The site on the mRNA interferase MazF from Actinomycetes posed a problem of mixed chemistry. Leucines on a loop and alanines on a helix offered nonpolar surface, but arginines and aspartates surrounded them, so a binder had to cover the greasy part without stranding the nearby charges.

Target sequence: MRRGEMWRYSAKGPRGERLVLLVSSDGINDDPRRNWLLAVELAENDPRDLLAVPVPGRRWADASTVVRVYRRWLIEPVKVLDAETMDRVDAALRAALDL

Starting minibinder sequence: SEAELARERAEIAREIEGLERGVARGELAATEANREVFRLSSRNFERSTTAESRAATTELLLDKIAKLVEIDRERRAQ

Predicted starting complex, target first:
């Protein structure tokens, strides 16, 4: 699992399955001793937020919703976002986090 | 109106060009410029009533943040 991958993610609860975009560094992602990664949620509807970036599949990466995800609840990769889309997500995260 | 919002985005873009020059000269920190880009974009975004106007404002912000990163990187490399 690598930064820029869109994954199906199963949070606890009925039909709690959702799509997330991995945004943690690959230094975190590649370390099997780390049980938690960082992701942004992929919204199914336009969240109408300045920092929501359109991504393939009629989804939005909402940079204001950076969340911790449990490695073992990542089900399967769906798509790897291209560099241009990830550059936009990166810009939104920099804006959201004042980096 | 759409025309007013587009004019405002153009004005914001010009103001941001001043911030870009400040970062390029080392007179302004990139993080300070990013905060100002966010502030200016938020005002236009809050006034937007269509998905198209919101998307245009988001694209303005994302393009300018990405450019500021490149400008800062190039300055540091010199």
């Amino acid at each position: 699992m690598r930064r820029g991958e869109m994954w199906r993610y199963s949070a606890k609860g009925p039909r709690g399955e959702r799509l997330v975009l991995l945004v943690s560094s690959d230094g975190i992602n590649d370390d099997p001793r780390r049980n938690w990664l960082l992701a942004v949620e992929l919204a199914e509807n336009d969240p109408r937020d300045l920092l929501a970036v359109p991504v393939p599949g009629r989804r939005w990466a909402d940079a204001s919703t950076v969340v911790r995800v449990y490695r073992r609840w990542l089900i399967e990769p769906v798509k790897v976002l291209d560099a241009e889309t990830m550059d936009r997500v990166d810009a939104a995260l920099r804006a959201a986090l004042d980096l | 109106s759409e025309a007013e919002l587009a004019r405002e985005r153009a004005e914001i873009a010009r103001e941001i060009e001043g911030l870009e020059r400040g970062v390029a000269r080392g007179e302004l920190a990139a993080t300070e410029a990013n905060r100002e880009v966010f502030r200016l974009s938020s005002r236009n975004f809050e006034r937007s009533t269509t998905a198209e106007s919101r998307a245009a404002t988001t694209e303005l912000l994302l393009d300018k943040i990405a450019k500021l990163v490149e400008i800062d990187r190039e300055r540091r490399a010199q």

The binder met the site with its second and third helices. Its Phe38, Phe45 and Leu61 gathered around target Leu50, while its Leu62 and Ile65 lay against the target helix at Ala91. At the rim, binder Arg35, Arg54 and Glu59 paired with target Asp98, Asp46 and Arg88, respectively.

However plausible, all structures and binding effects described here were computed, not measured. Each trial mutated the best design so far, called the reference, and was compared with it.

## Trial 1: Position 45

Phe45Ser weakened predicted binding. The ring, on helix 2, had rested against Arg48, Asp49 and Leu50 of the target loop, and the variant could not be placed reliably on the target. Serine was probably too small and polar to cover that surface. The starting design remained the reference.

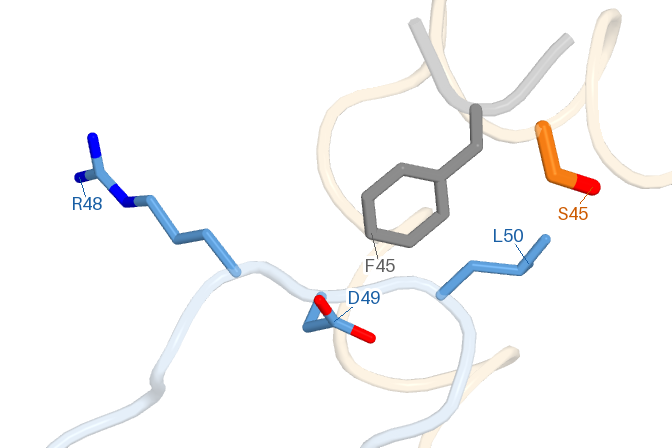
Phe45Ser laid onto the earlier pose beside target Arg48, Asp49 and Leu50, with the old side chain gray, the new one orange and target residues blue. Dashes in these pictures mark polar contacts in a single prediction; a bond that most other predictions lack is treated as absent in the text.

## Trial 2: Positions 31 and 35

Thr31His and Arg35Tyr were examined together, and modelled binding was essentially unaffected. Histidine, like threonine, only grazed target Asp98. Tyrosine gave up the salt bridge to that aspartate, and binder Phe38 lost target Ala95. The bridge seemed dispensable here, perhaps because exposed ion pairs compete with water. Neither mutation was kept.

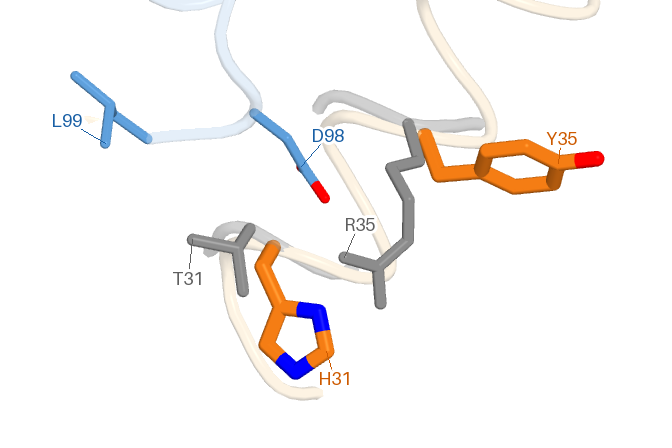
Thr31His and Arg35Tyr near target Asp98 and Leu99.

## Trial 3: Position 34

The Asn34Ile variant's predicted engagement with the target intensified greatly. Asparagine had made no lasting contact from helix 2, whereas isoleucine settled against target Arg94 and Ala95. Its branched hydrocarbon probably suited the alanine methyl and the arginine's nonpolar stem. Binder Asp63 also gained a salt bridge to target Arg88, although Phe38 lost target Ala95. This variant became the reference.

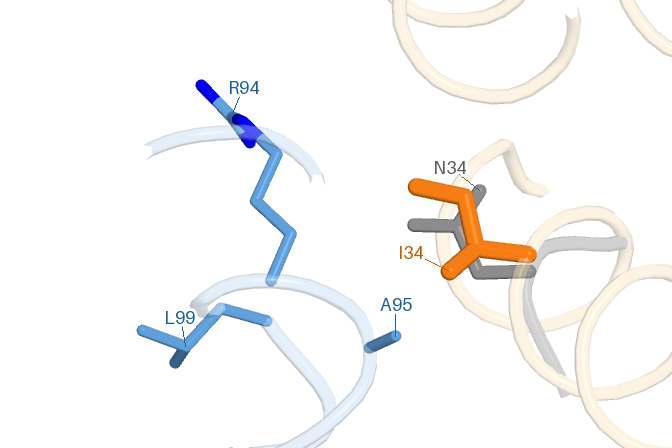
Asn34Ile with target Arg94, Ala95 and Leu99.

## Trial 4: Positions 38, 45, 59 and 62

The effect of Phe38Met, Phe45Tyr, Glu59Thr and Leu62Ile on computed binding was a large reduction. The phenylalanines had covered the target loop, Glu59 had paired with target Arg88, and Leu62 had fitted among target Val53, Arg88, Ala91 and Ala92. No dependable pose emerged, so blame could not be divided between the lost charge and the reshaped packing. The set was discarded.

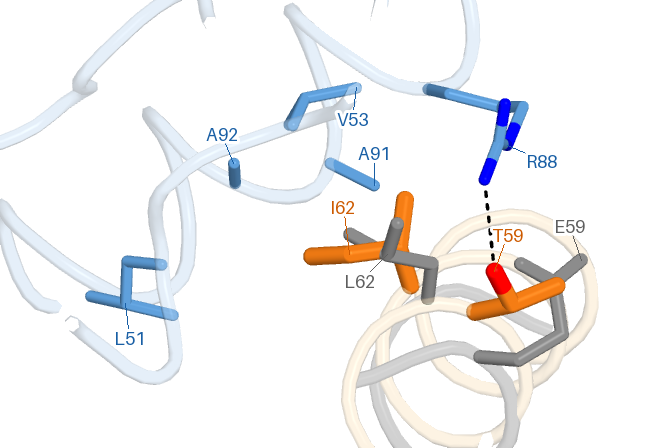
Leu62Ile and Glu59Thr with target Leu51, Val53, Arg88, Ala91 and Ala92.

## Trial 5: Positions 35 and 45

Arg35Leu with Phe45Leu sharply weakened predicted binding. The pair removed the charge facing target Asp98 and the ring over the target loop, and the complex became uncertain. Since trial 2 had tolerated losing Arg35, position 45 was the likelier cause, though this was not isolated. The reference stood.

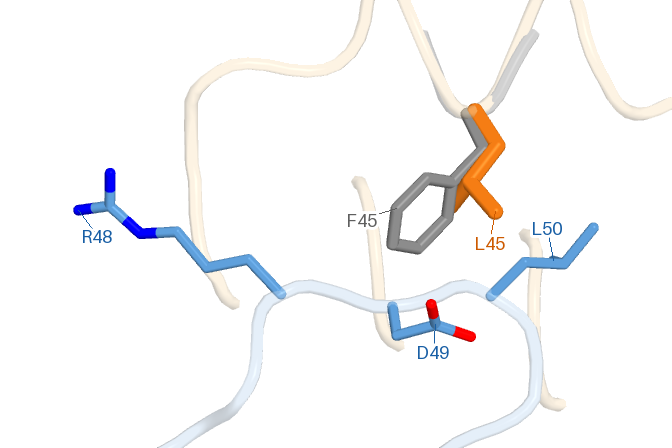
Phe45Leu laid onto the earlier pose beside target Arg48, Asp49 and Leu50.

## Trial 6: Position 61

Leu61Phe was examined alone, and modelled binding was diminished. From helix 3, the ring kept leucine's contacts with target Leu50 and Leu51 and reached Ala95. However, binder Ser41 left target Leu50, Thr58 lost its hydrogen bond to that residue's backbone, and Arg54 lost its bridge to target Asp46. In this background, the extra bulk may have shifted the binder against the loop. Leucine stayed.

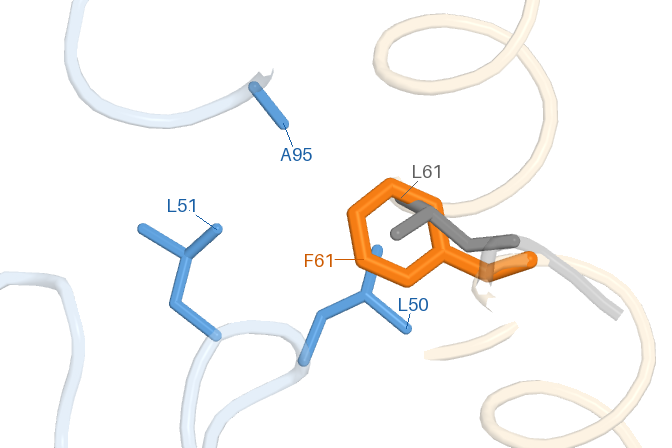
Leu61Phe with target Leu50, Leu51 and Ala95.

## Trial 7: Positions 45, 58, 59 and 62

With Phe45Ile, Thr58Tyr, Glu59Arg and Leu62Trp, predicted engagement faded steeply. No credible pose was found. Large rings had replaced the threonine bonded to target Leu50 and the leucine tucked beside target Ala91, position 45 had lost its ring, and arginine had replaced a partner of target Arg88. Crowding, lost packing and repulsion were all plausible, and nothing was retained.

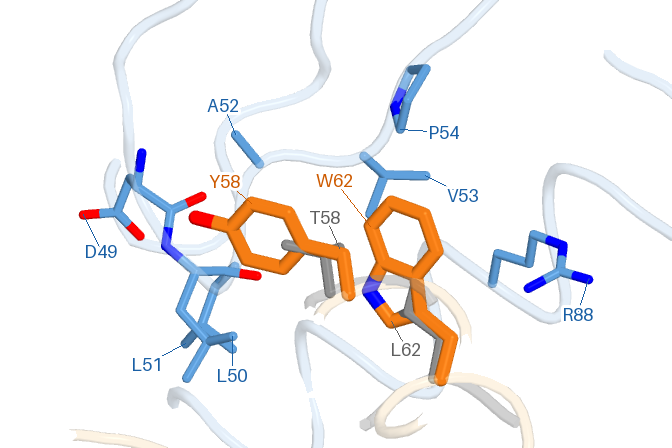
Leu62Trp and Thr58Tyr laid onto the earlier pose near target Leu50, Leu51, Val53 and Arg88.

## Trial 8: Positions 42, 54, 63 and 69

The effect of Ser42Met, Arg54Trp, Asp63Tyr and Val69Asp on computed binding was a severe reduction. Ser42 had only brushed target Leu50, but Arg54 and Asp63 had bridged to target Asp46 and Arg88, and Val69 had leaned on target Arg94. Removing those charges may have mattered, but the variant's placement was too uncertain to tell. The reference was unchanged.

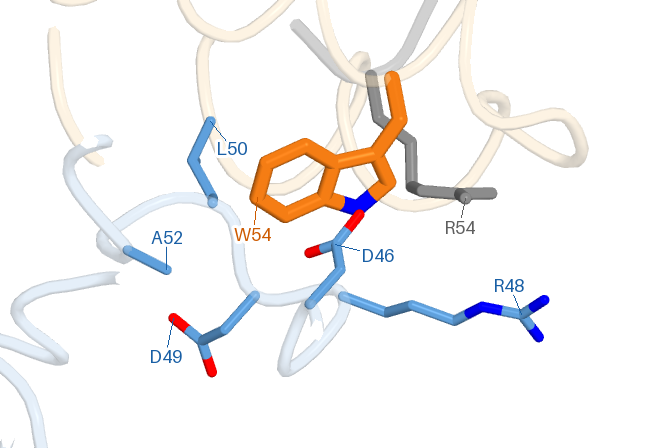
Arg54Trp laid onto the earlier pose near target Asp46, Arg48, Asp49 and Leu50.

## Trial 9: Positions 30, 31, 61 and 66

Ala30Leu, Thr31Val, Leu61Phe and Ala66Thr together strengthened predicted binding. Leu30 newly brushed target Arg94, position 31 shifted from target Leu99 to Asp98, and Thr66 skimmed target Asp87 and Ala91. Phe61 again reached target Ala95 with the same losses along the loop, but binder Phe38 now regained Ala95 too. The accompanying mutations apparently offset the ring's cost, though none could be credited individually. All were carried forward.

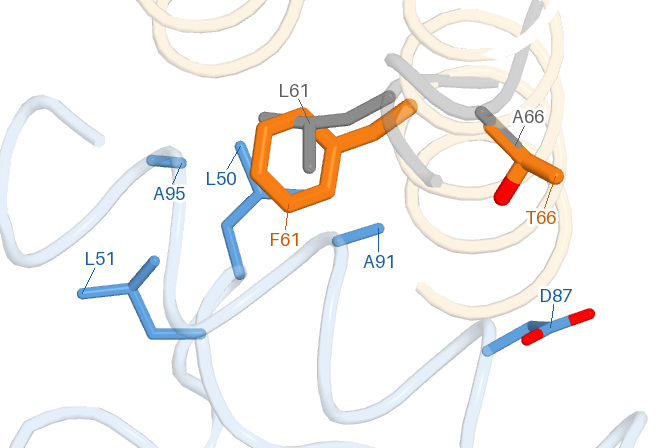
Leu61Phe and Ala66Thr with target Leu50, Leu51, Asp87, Ala91 and Ala95.

## Trial 10: Positions 38 and 61

Phe38Ser and Phe61Lys were examined next, and modelled binding was greatly diminished. Both rings had covered target Leu50, Leu51 and Ala95, and the variant had no well-defined pose. A small hydroxyl and a charged amine were presumably poor partners for this nonpolar patch. Both phenylalanines stayed.

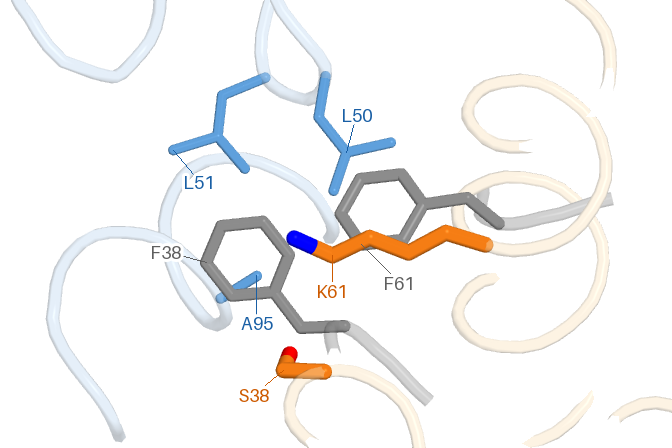
Phe61Lys and Phe38Ser with target Leu50, Leu51 and Ala95.

## Trial 11: Positions 30 and 61

The Leu30Glu, Phe61Asn variant's predicted engagement faded markedly. Glu30 formed a salt bridge with target Arg94, and Asn61 hydrogen-bonded to the backbone of target Leu50. But position 61 lost target Leu51 and Ala95, Phe38 also left Ala95, and binder Glu70 approached the like-charged target Asp87. The new polar bonds apparently could not repay the lost burial, and the pair was dropped.

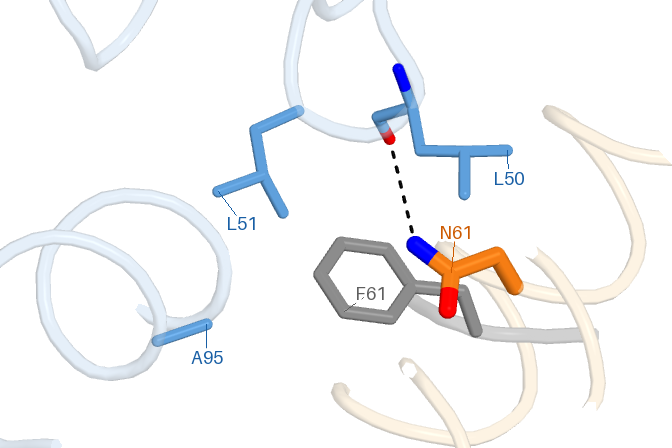
Phe61Asn with target Leu50, Leu51 and Ala95.

## Trial 12: Position 10

The effect of Ala10Glu on computed binding was about neutral. This position lay on helix 1, away from the interface, and neither side chain made steady contact with the target. Alanine was retained.

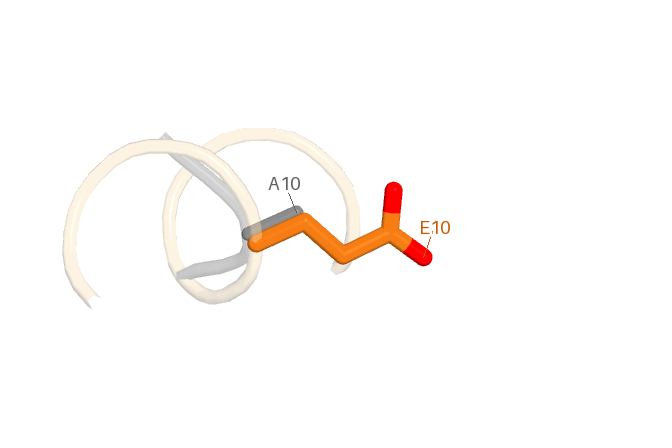
Ala10Glu, with no target residue near enough to draw.

## Trial 13: Positions 61 and 62

Phe61Leu with Leu62Gln greatly weakened predicted binding. Leu61 held only target Leu50. Gln62 hydrogen-bonded to target Arg88 but abandoned Val53 and Ala92, while binder Glu59 lost its bridge to Arg88. Binder Ser41 and Ile65 regained contacts, but the thinner nonpolar centre probably outweighed them. The reference stood.

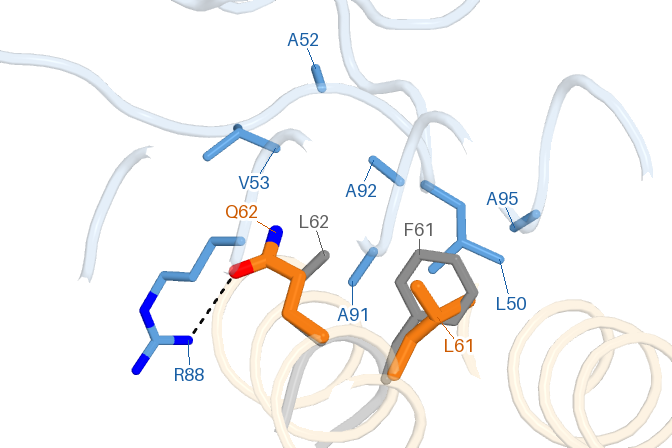
Leu62Gln and Phe61Leu with target Leu50, Val53, Arg88, Ala92 and Ala95.

## Trial 14: Positions 41 and 45

Ser41Met and Phe45Gln were examined as a pair, and modelled binding was much diminished. Methionine, like serine, hardly reached target Leu50. Glutamine kept Leu50 but lost target Arg48 and Asp49. Binder Phe38 and Phe61 also slipped off target Ala95, and Phe61 off Leu51, suggesting that the disturbance spread into the centre. Neither mutation was kept.

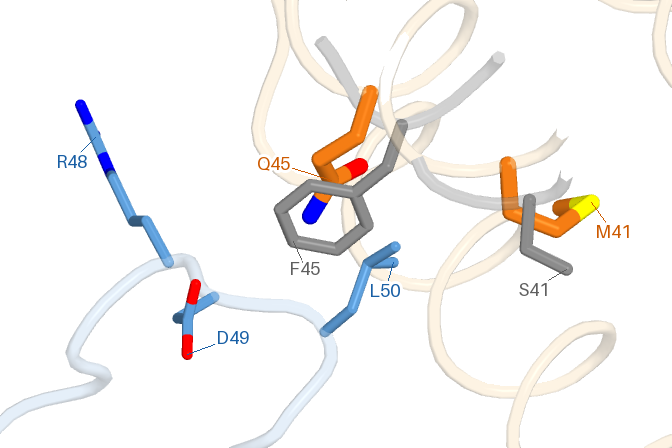
Phe45Gln and Ser41Met with target Arg48, Asp49 and Leu50.

## Trial 15: Positions 44 and 65

With Asn44Val and Ile65Ser, predicted engagement intensified. Position 44 made no steady target contact before or after, and Ser65 only grazed target Ala91, where isoleucine had packed. Binder Val31, Ser41 and Arg54 gained contacts with target Leu99, Leu50 and Asp46, respectively, while Leu62 lost target Ala92 and Val69 lost target Arg94. The mutated residues' own contacts did not explain the gain, though a smaller residue at 65 may have let the helices resettle. Both were carried forward.

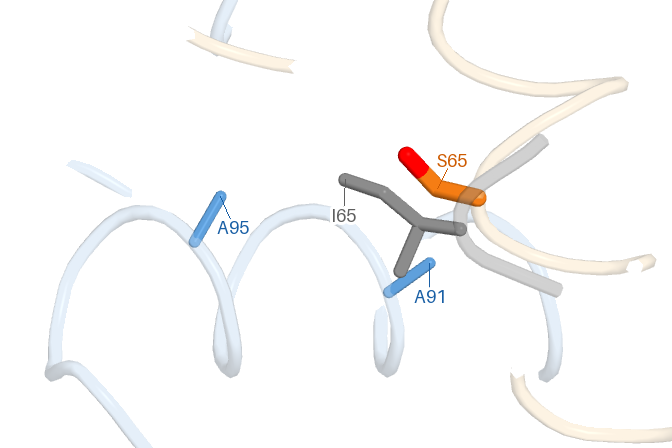
Ile65Ser with target Ala91 and Ala95.

## Trial 16: Positions 34, 35, 54 and 61

The effect of Ile34Leu, Arg35Ala, Arg54Gln and Phe61Leu on computed binding was a large reduction. They reshaped the contact with target Arg94 and Ala95, removed the partners of target Asp98 and Asp46, and shrank a ring that now also reached target Ala92. Without a trustworthy pose, these effects could not be separated. The set was discarded.

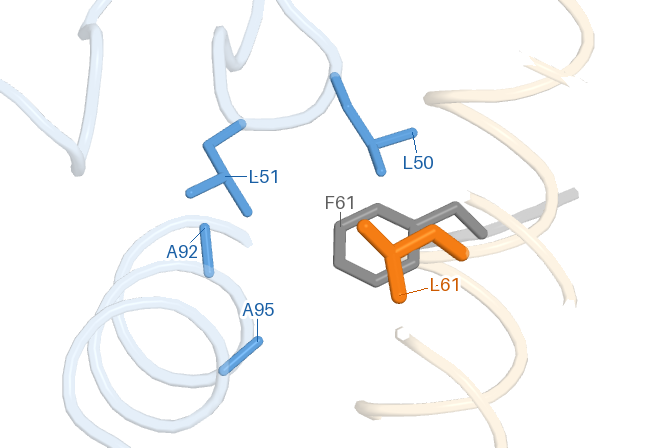
Phe61Leu with target Leu50, Leu51, Ala92 and Ala95.

## Trial 17: Positions 31 and 61

Val31Thr with Phe61Leu sharply weakened predicted binding. Threonine kept valine's contacts with target Asp98 and Leu99, while leucine held target Leu50 and Leu51 but lost Ala92 and Ala95. Binder Thr58 recovered its hydrogen bond, and Leu62 and Val69 their packing, without rescuing the variant. The ring had probably become important in this background, although the more polar Thr31 may have contributed. Neither reversion was kept.

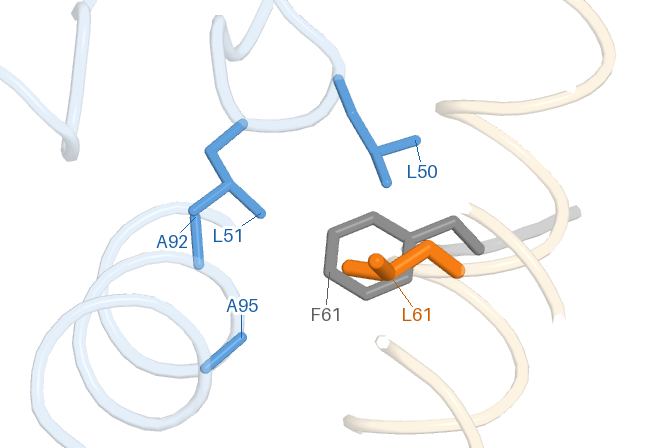
Phe61Leu with target Leu50, Leu51, Ala92 and Ala95.

## The resulting design

The best design came from trial 15 and carried Ala30Leu, Thr31Val, Asn34Ile, Asn44Val, Leu61Phe, Ile65Ser and Ala66Thr. It was predicted to bind far better than the start, with a confidently modelled interface.

Final sequence: SEAELARERAEIAREIEGLERGVARGELALVEAIREVFRLSSRVFERSTTAESRAATTELFLDKSTKLVEIDRERRAQ

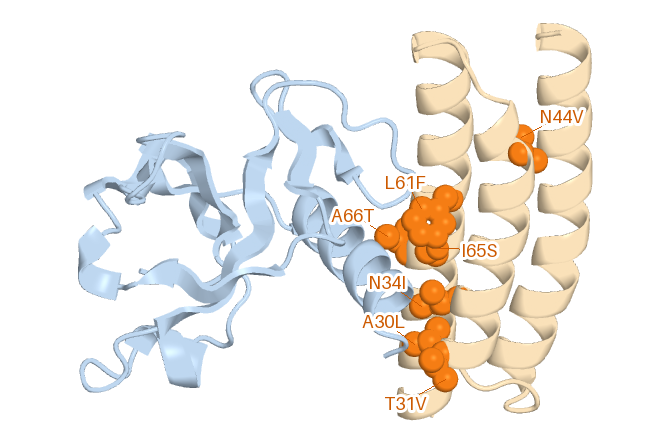
The final complex, with the target pale blue, the binder pale orange and side chains that differ from the start as orange spheres.

## What the target wanted

The predictions favored continuous nonpolar cover from the target's Leu50 and Leu51 to its Ala95. Binder Phe38 and Phe61 supplied it, flanked by Phe45 on the loop and Leu62 against target Val53 and Arg88. Isoleucine at binder position 34, against target Arg94 and Ala95, gave the clearest single gain. Phe61 depended on context: it was unfavorable when introduced alone, yet every later variant replacing it fared far worse. Valine at 31, serine at 65 and threonine at 66 were supported only in combinations.

At the rim, the favored design matched charges, with binder Arg35 facing target Asp98, Arg54 facing target Asp46, and Glu59 and Asp63 facing target Arg88, although the Arg35 bridge appeared expendable early on. The predictions argued against replacing Phe45 and against polar side chains at binder positions 38, 61 and 62, even when these offered a new hydrogen bond.